# Designing a nanobody against citrate lyase acyl carrier protein

The target is the citrate lyase acyl carrier protein of Phascolarctobacterium, or possibly one domain of it. The site considered here is a helical face bordered by a strand and loops.

Target sequence: MVFHGSESACGTNSKGDAIVTIEITKKDGIQIEIVSKVLKKYGESIKESVLEILHAFKIENANVLVEDFGALDFVIRARTETAVRRNLALKEA

Starting nanobody (VHH): QVQLVESGGGLVQVGGSLRLSCVVSGSIGRTYIIGWYRQAPGKRREMVADIFSSGRTNYAGSVKGRFTISRDNAKKTSYLQMNNVKPEDTGVYYCRLFSNSSYWGQGTQVTVSS

The site takes in target helix residues from E44 to H55, D73 and R77, strand residues I30 and Q31, and loop residues G29, I59 and E60. Numbering is sequential along each chain rather than by an antibody scheme, and edits always refer to the binder.

All structures and effects here are computed, not measured. The starting nanobody, which the model cannot place reliably on the target, serves as the current lead.

## 1. F98V/N100F

Does F98V/N100F favor or disfavor binding?

Prediction: It disfavors binding. The edits remove an aromatic ring at one CDR3 position and add one at another. Neither design has a reliable pose, so contacts cannot explain the decline.

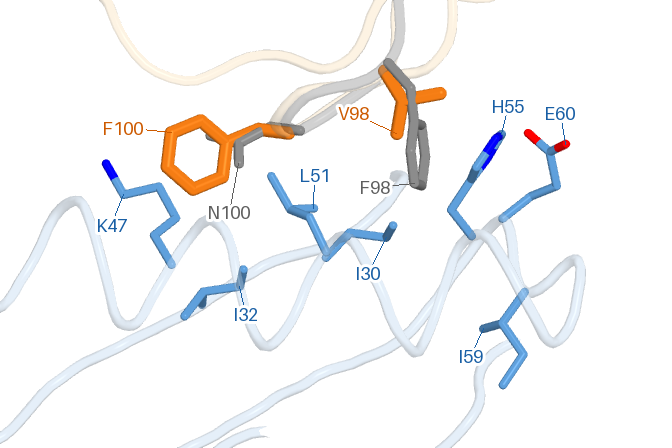
F98V/N100F near target I30, L51 and H55, with old side chains gray, new ones orange and target residues blue. In every panel, a dashed line is a polar contact in that particular model; the description keeps to bonds found in a majority of the models.

## 2. T31I/R56S/F98L/N100I

Does T31I/R56S/F98L/N100I make the binder stick better?

Prediction: No, it makes binding worse. The mutant puts aliphatic side chains in CDR1 and CDR3 and removes a CDR2 charge. Its placement is still uncertain, leaving the cause unclear.

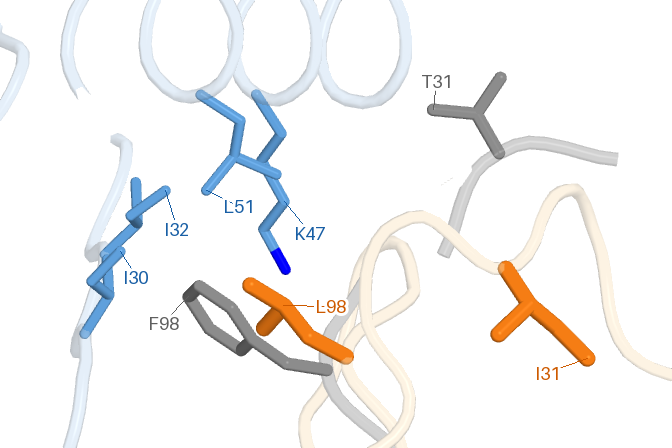
F98L and T31I, overlaid near target I30, I32, K47 and L51.

## 3. F52G/N100V

Does F52G/N100V reduce binding?

Prediction: No, it increases it. A credible pose emerges, with backbone hydrogen bonding between V100 in CDR3 and target I30. G52 in CDR2 only grazes target E48. Losing the bulky ring may let that loop approach the helix, though neither edit is tested alone. Both enter the current lead.

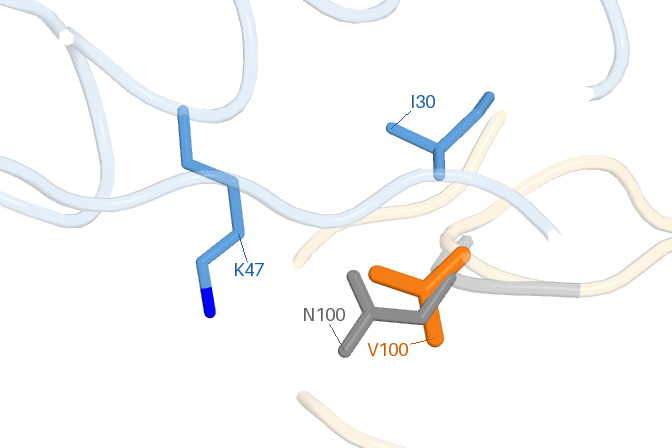
N100V beside target I30 and K47.

## 4. F98Y/S102N

Is F98Y/S102N good or bad for binding?

Prediction: Bad. In the current lead, F98 rests against target I30, L51, L54, H55 and E60, while S102 brushes target E60. Both CDR3 edits are modest, yet the pose becomes unreliable. The old contacts do not show why.

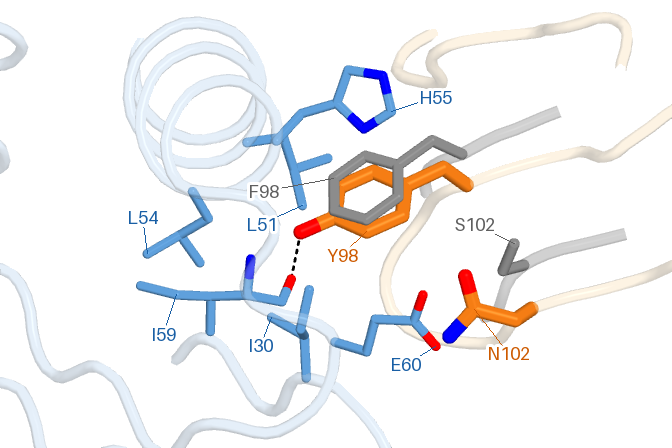
F98Y/S102N with target I30, L51, L54, H55 and E60.

## 5. T31K/R96K/S99F/S102R

Is T31K/R96K/S99F/S102R a stronger or weaker binder than the current lead?

Prediction: Much weaker, with no dependable pose. T31 hydrogen-bonds to target E44 and lies against target K47 and E48, so a lysine there may meet repulsion as well as attraction. R96K alters a salt bridge to target E60, and two lightly engaged serines become bulky. Any of these could contribute.

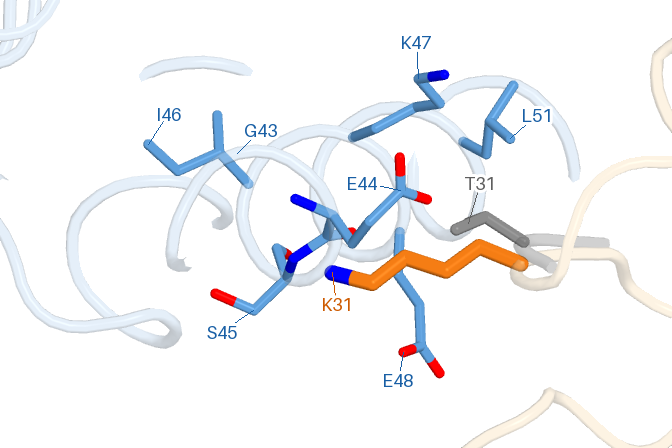
T31K, superimposed near target E44, K47 and E48.

## 6. T31V/F98Y/S101R/S102N

Can T31V/F98Y/S101R/S102N out-bind the current lead?

Prediction: Yes, it can. V31 in CDR1 gives up the hydrogen bond to target E44 but packs against target E44, K47 and E48. Y98 keeps the ring contacts with target I30, L51, L54 and H55, and adds hydrogen bonds to the backbone of target H55 and I59. N102 leans on target E60, and R101, previously without steady contact, skims target D28 and G29.

F98Y/S102N alone fared worse in mutant 4, so T31V, S101R or both make the difference in this background. All four edits join the current lead.

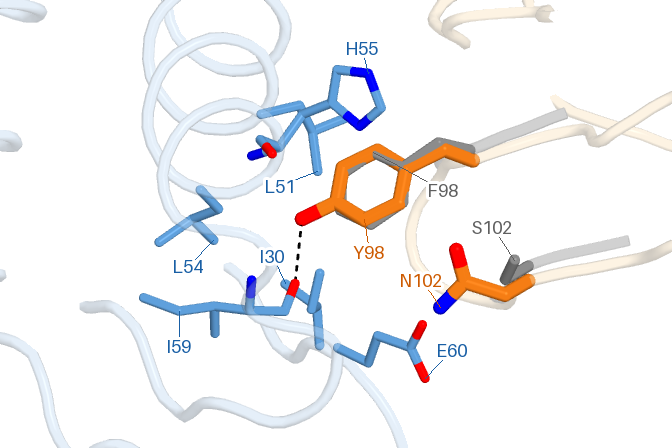
F98Y and S102N with target I30, L51, H55, I59 and E60.

## 7. I33E/R56M

Does I33E/R56M favor or disfavor binding?

Prediction: It strongly disfavors binding, and the pose becomes uncertain. I33 in CDR1 packs against target E52 and H55, and R56 in CDR2 forms a salt bridge with that same glutamate. Adding an acid while removing a positive partner probably suits this acidic surface poorly.

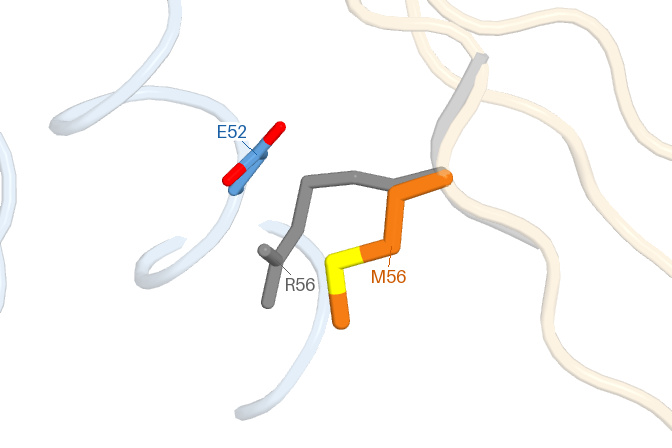
R56M, superimposed beside target E52.

## 8. I33F/D50E

Does I33F/D50E improve the binder's hold on the target?

Prediction: No, it weakens it. Where I33 meets target E52 and H55, F33 meets target E48, L51 and E52. E50 in CDR2 preserves D50's hydrogen bond to target H55. The larger side chains may fit less neatly, even though both still make contact.

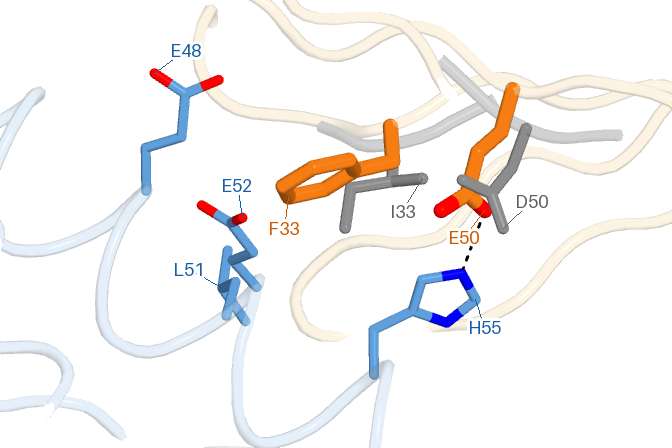
I33F/D50E with target E48, L51, E52 and H55.

## 9. I33H/N102R

Does I33H/N102R reduce binding?

Prediction: Yes, sharply. A polar ring replaces the isoleucine against target E52 and H55, and a long cation replaces the asparagine against target E60. No reliable pose remains, so an opposite charge near that glutamate is not enough in this combination.

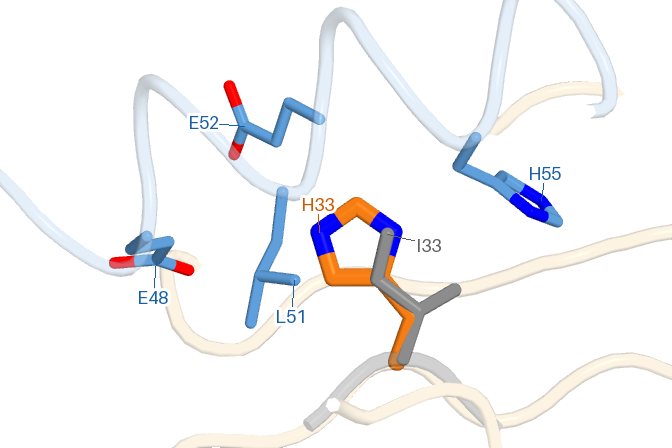
I33H, superimposed near target E48, L51, E52 and H55.

## 10. Y98I/N102S

Good or bad for binding: Y98I/N102S?

Prediction: Very bad, with no clear placement. Isoleucine is hydrophobic, but it lacks the broad ring that covers target I30, L51, L54 and H55, and the hydroxyl that can bond to backbone. That is a plausible cause, although N102S also shortens the side chain against target E60.

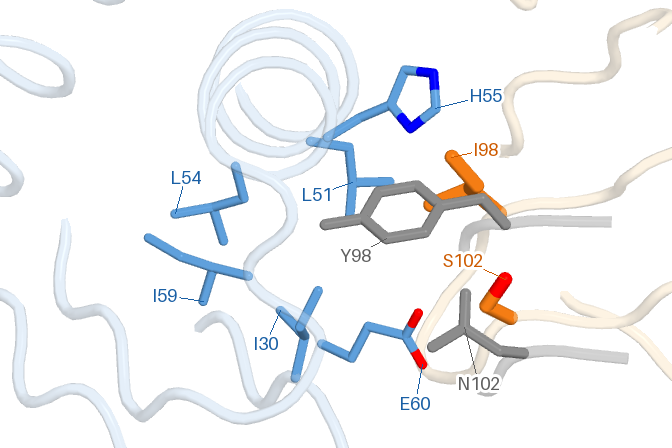
Y98I/N102S with target I30, L51, H55, I59 and E60.

## 11. R56H/S99M

Does R56H/S99M bind more strongly or more weakly than the current lead?

Prediction: Far more weakly. Histidine is shorter than arginine and mostly uncharged, a poor substitute in the salt bridge to target E52. Methionine adds bulk where S99 only brushes target I30 and L51. Without a trustworthy pose, either could be responsible.

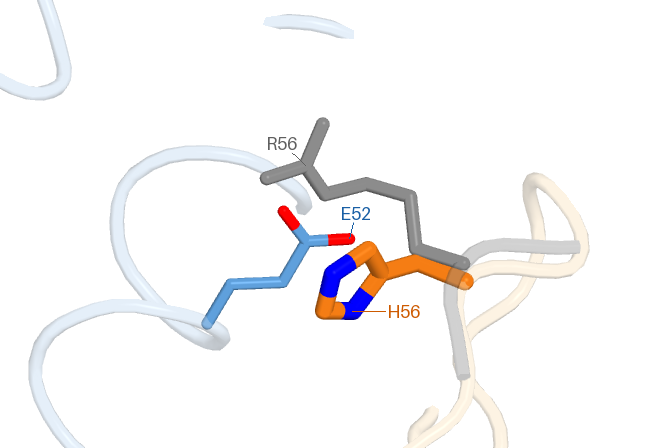
R56H beside target E52.

## 12. S53N/Y98R

Can S53N/Y98R out-bind the current lead?

Prediction: No, it falls far short and lacks a settled pose. Y98R brings a charge to the largely hydrophobic patch around target I30, L51 and L54, which is probably costly. S53N also enlarges a CDR2 residue whose backbone hydrogen-bonds to target E48.

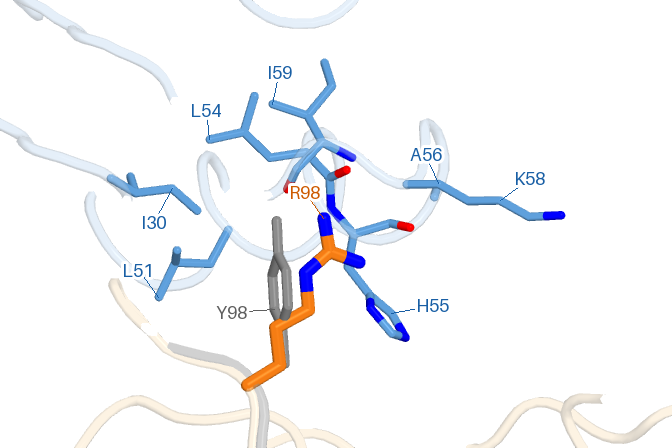
Y98R, superimposed near target I30, L51, L54 and H55.

## 13. R101V/N102D

Does R101V/N102D help or hinder binding?

Prediction: It hinders binding greatly, leaving the pose in doubt. The edits remove a positive charge near target D28 and put a negative one where N102 meets target E60. Repulsion from this acidic edge is a reasonable inference.

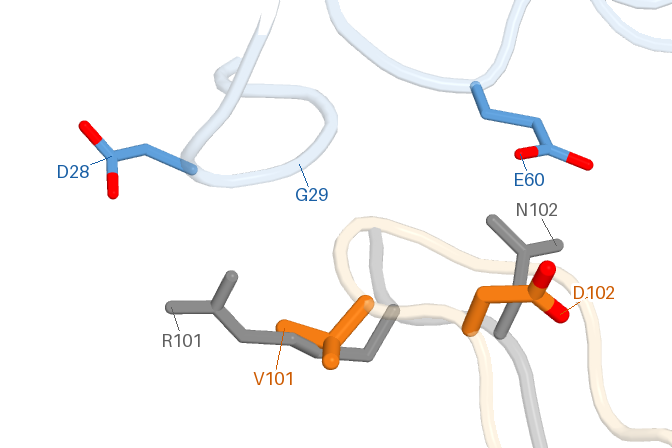
R101V/N102D with target D28, G29 and E60.

## 14. S54G/N102T

Does S54G/N102T make the binder stick better?

Prediction: No, binding stays roughly where it was. G54 in CDR2 keeps the backbone hydrogen bond to target E48 but loses serine's side-chain bond. T102 trades packing for a hydrogen bond to target E60, and R96 gains one to target H55. These changes may offset each other, and the current lead stays.

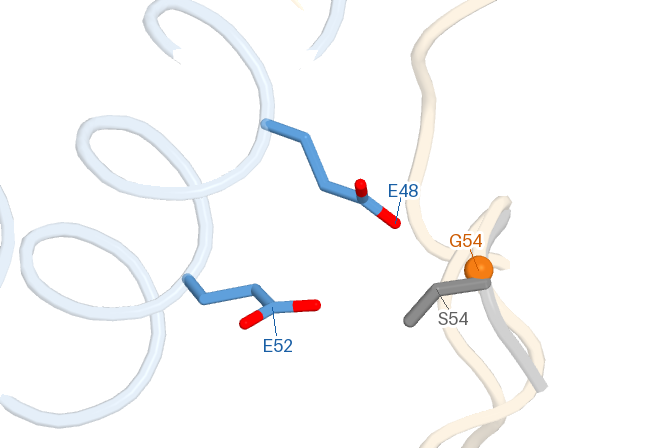
S54G beside target E48 and E52.

## 15. I33S/Y98W

Does I33S/Y98W reduce binding?

Prediction: Yes, it reduces it, and the pose shifts. S33 loses isoleucine's contact with target E52 and hardly reaches target H55. W98 lies against target H55, K58, I59 and E60, away from the hydrophobic patch and without tyrosine's hydrogen bonds.

V31 and V100 pick up target L51, and the S99 backbone bonds to target H55. These gains apparently fail to compensate, as V31 also leaves target E44 and K47, and S53 loses its bond to target E48.

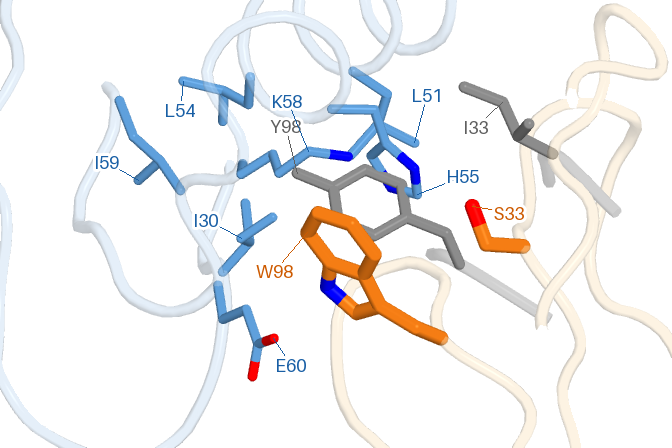
I33S/Y98W with target L51, H55, K58, I59 and E60.

## 16. I33L/D50E/Y98I/N102D

Is I33L/D50E/Y98I/N102D good or bad for binding?

Prediction: Very bad, with no convincing pose. The first two edits reshape side chains that meet target H55. The others remove the tyrosine from its patch and place an acid by target E60. Both also appear in earlier large declines, though never alone.

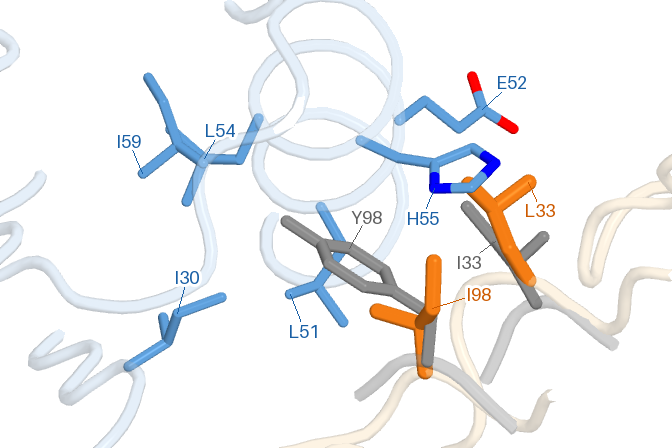
Y98I and I33L, superimposed near target I30, L51, E52 and H55.

## 17. Y98S/V100F

Is Y98S/V100F stronger or weaker than the current lead?

Prediction: Much weaker, and its placement is unreliable. Serine retains a hydroxyl but is probably too short to replace tyrosine's packing or hydrogen bonds. Phenylalanine may also crowd the spot where V100 packs against target I30 and pairs with its backbone.

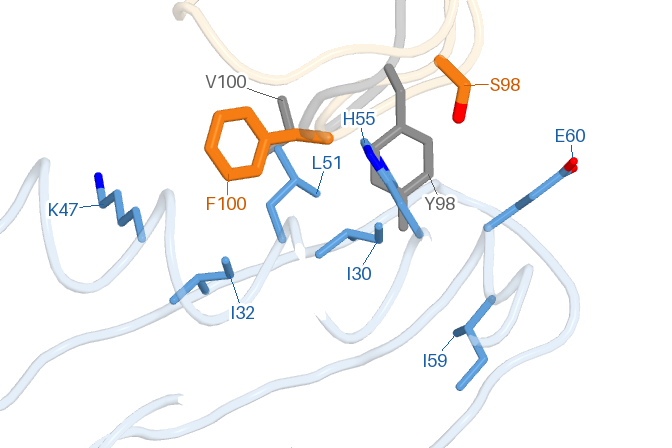
Y98S/V100F with target I30, K47, L51 and H55.

## 18. R30N/R56N/R96H/S99Q

Can R30N/R56N/R96H/S99Q out-bind the current lead?

Prediction: No, it falls far short, with no stable placement. R30, R56 and R96, one in each CDR, form salt bridges with target E44, E52 and E60, respectively. Removing all three likely costs much of the charge attraction, while S99Q enlarges a residue near target I30 and L51.

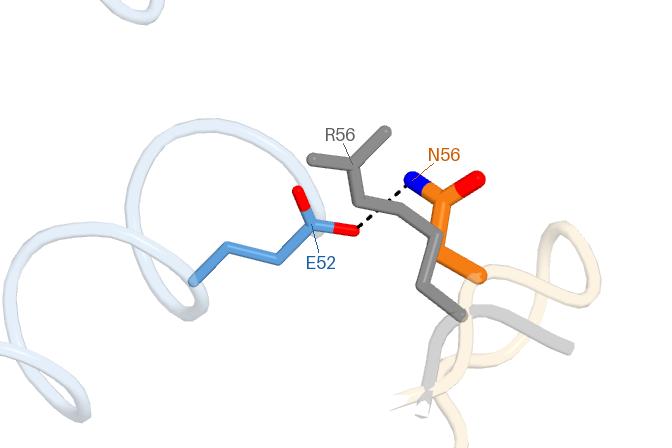
R56N beside target E52.

## 19. S54R/V100N

Does S54R/V100N favor or disfavor binding?

Prediction: It strongly favors binding. S54 bonds only to target E48. R54 keeps the backbone bond and packs against that residue, while forming salt bridges with target E48, E52 and D73 and hydrogen bonds with target S45 and S49. Its long, charged side chain seems well matched to this acidic cluster, despite the nearby target R77.

N100, the original residue, keeps the backbone pairing with target I30. In place of valine's packing, it adds hydrogen bonds to that backbone and to target K47. Y98 also gains a bond to the backbone of target L54. The credit cannot be divided between the edits, and both are kept.

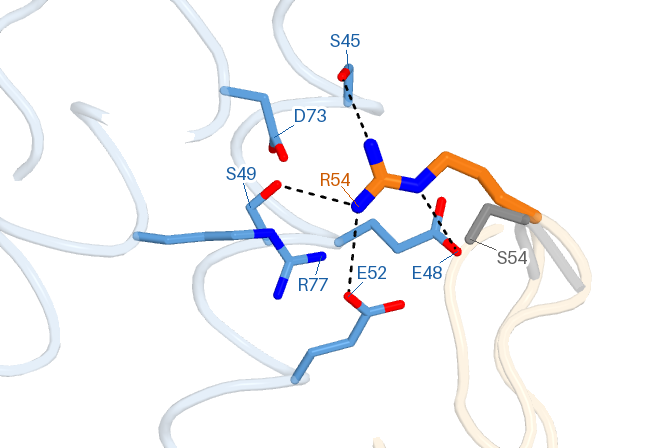
S54R with target S45, E48, S49, E52, D73 and R77.

## What the predictions favor

Mutant 19 is the best design overall, differing from the start by T31V/F52G/S54R/F98Y/S101R/S102N. It is predicted to bind far better than the start, with moderate confidence in its interface.

Final sequence: QVQLVESGGGLVQVGGSLRLSCVVSGSIGRVYIIGWYRQAPGKRREMVADIGSRGRTNYAGSVKGRFTISRDNAKKTSYLQMNNVKPEDTGVYYCRLYSNRNYWGQGTQVTVSS

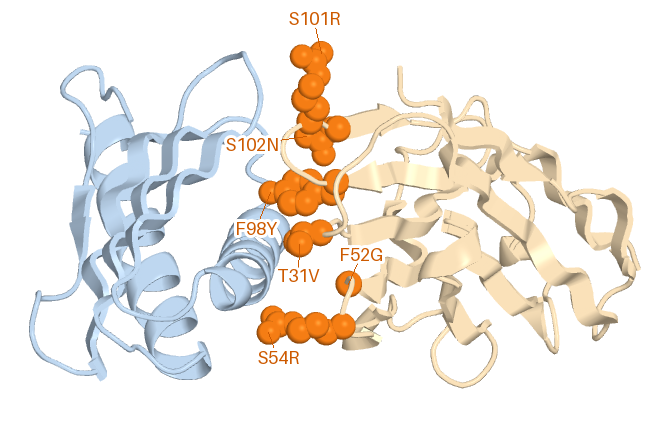
The whole final complex, with the target pale blue, the binder pale orange and side chains that differ from the start as orange spheres.

The predictions favor positive side chains facing the target's acids: binder R54 at target E48, E52 and D73, binder R30 at target E44, and binder R96 at target E60. The role of binder R56 is less certain, since it ends up near target R77 without its earlier salt bridge.

The hydrophobic patch at target I30, L51 and L54 appears to suit binder Y98, whose ring packs while its hydroxyl can reach backbone. Compact aliphatic residues at binder 31 and 33 lie against the helix, with binder D50 against target H55. Binder S53 and N100 supply backbone hydrogen bonds, and N100 adds polar side-chain contacts. Small, neutral residues are favored at binder 52, 99 and 102.

The predictions argue against replacing binder Y98 or I33, adding acids near target E52 or E60, enlarging binder S99, or stripping out the bridging arginines. Every mutant combines edits, so these single-position preferences remain inferences.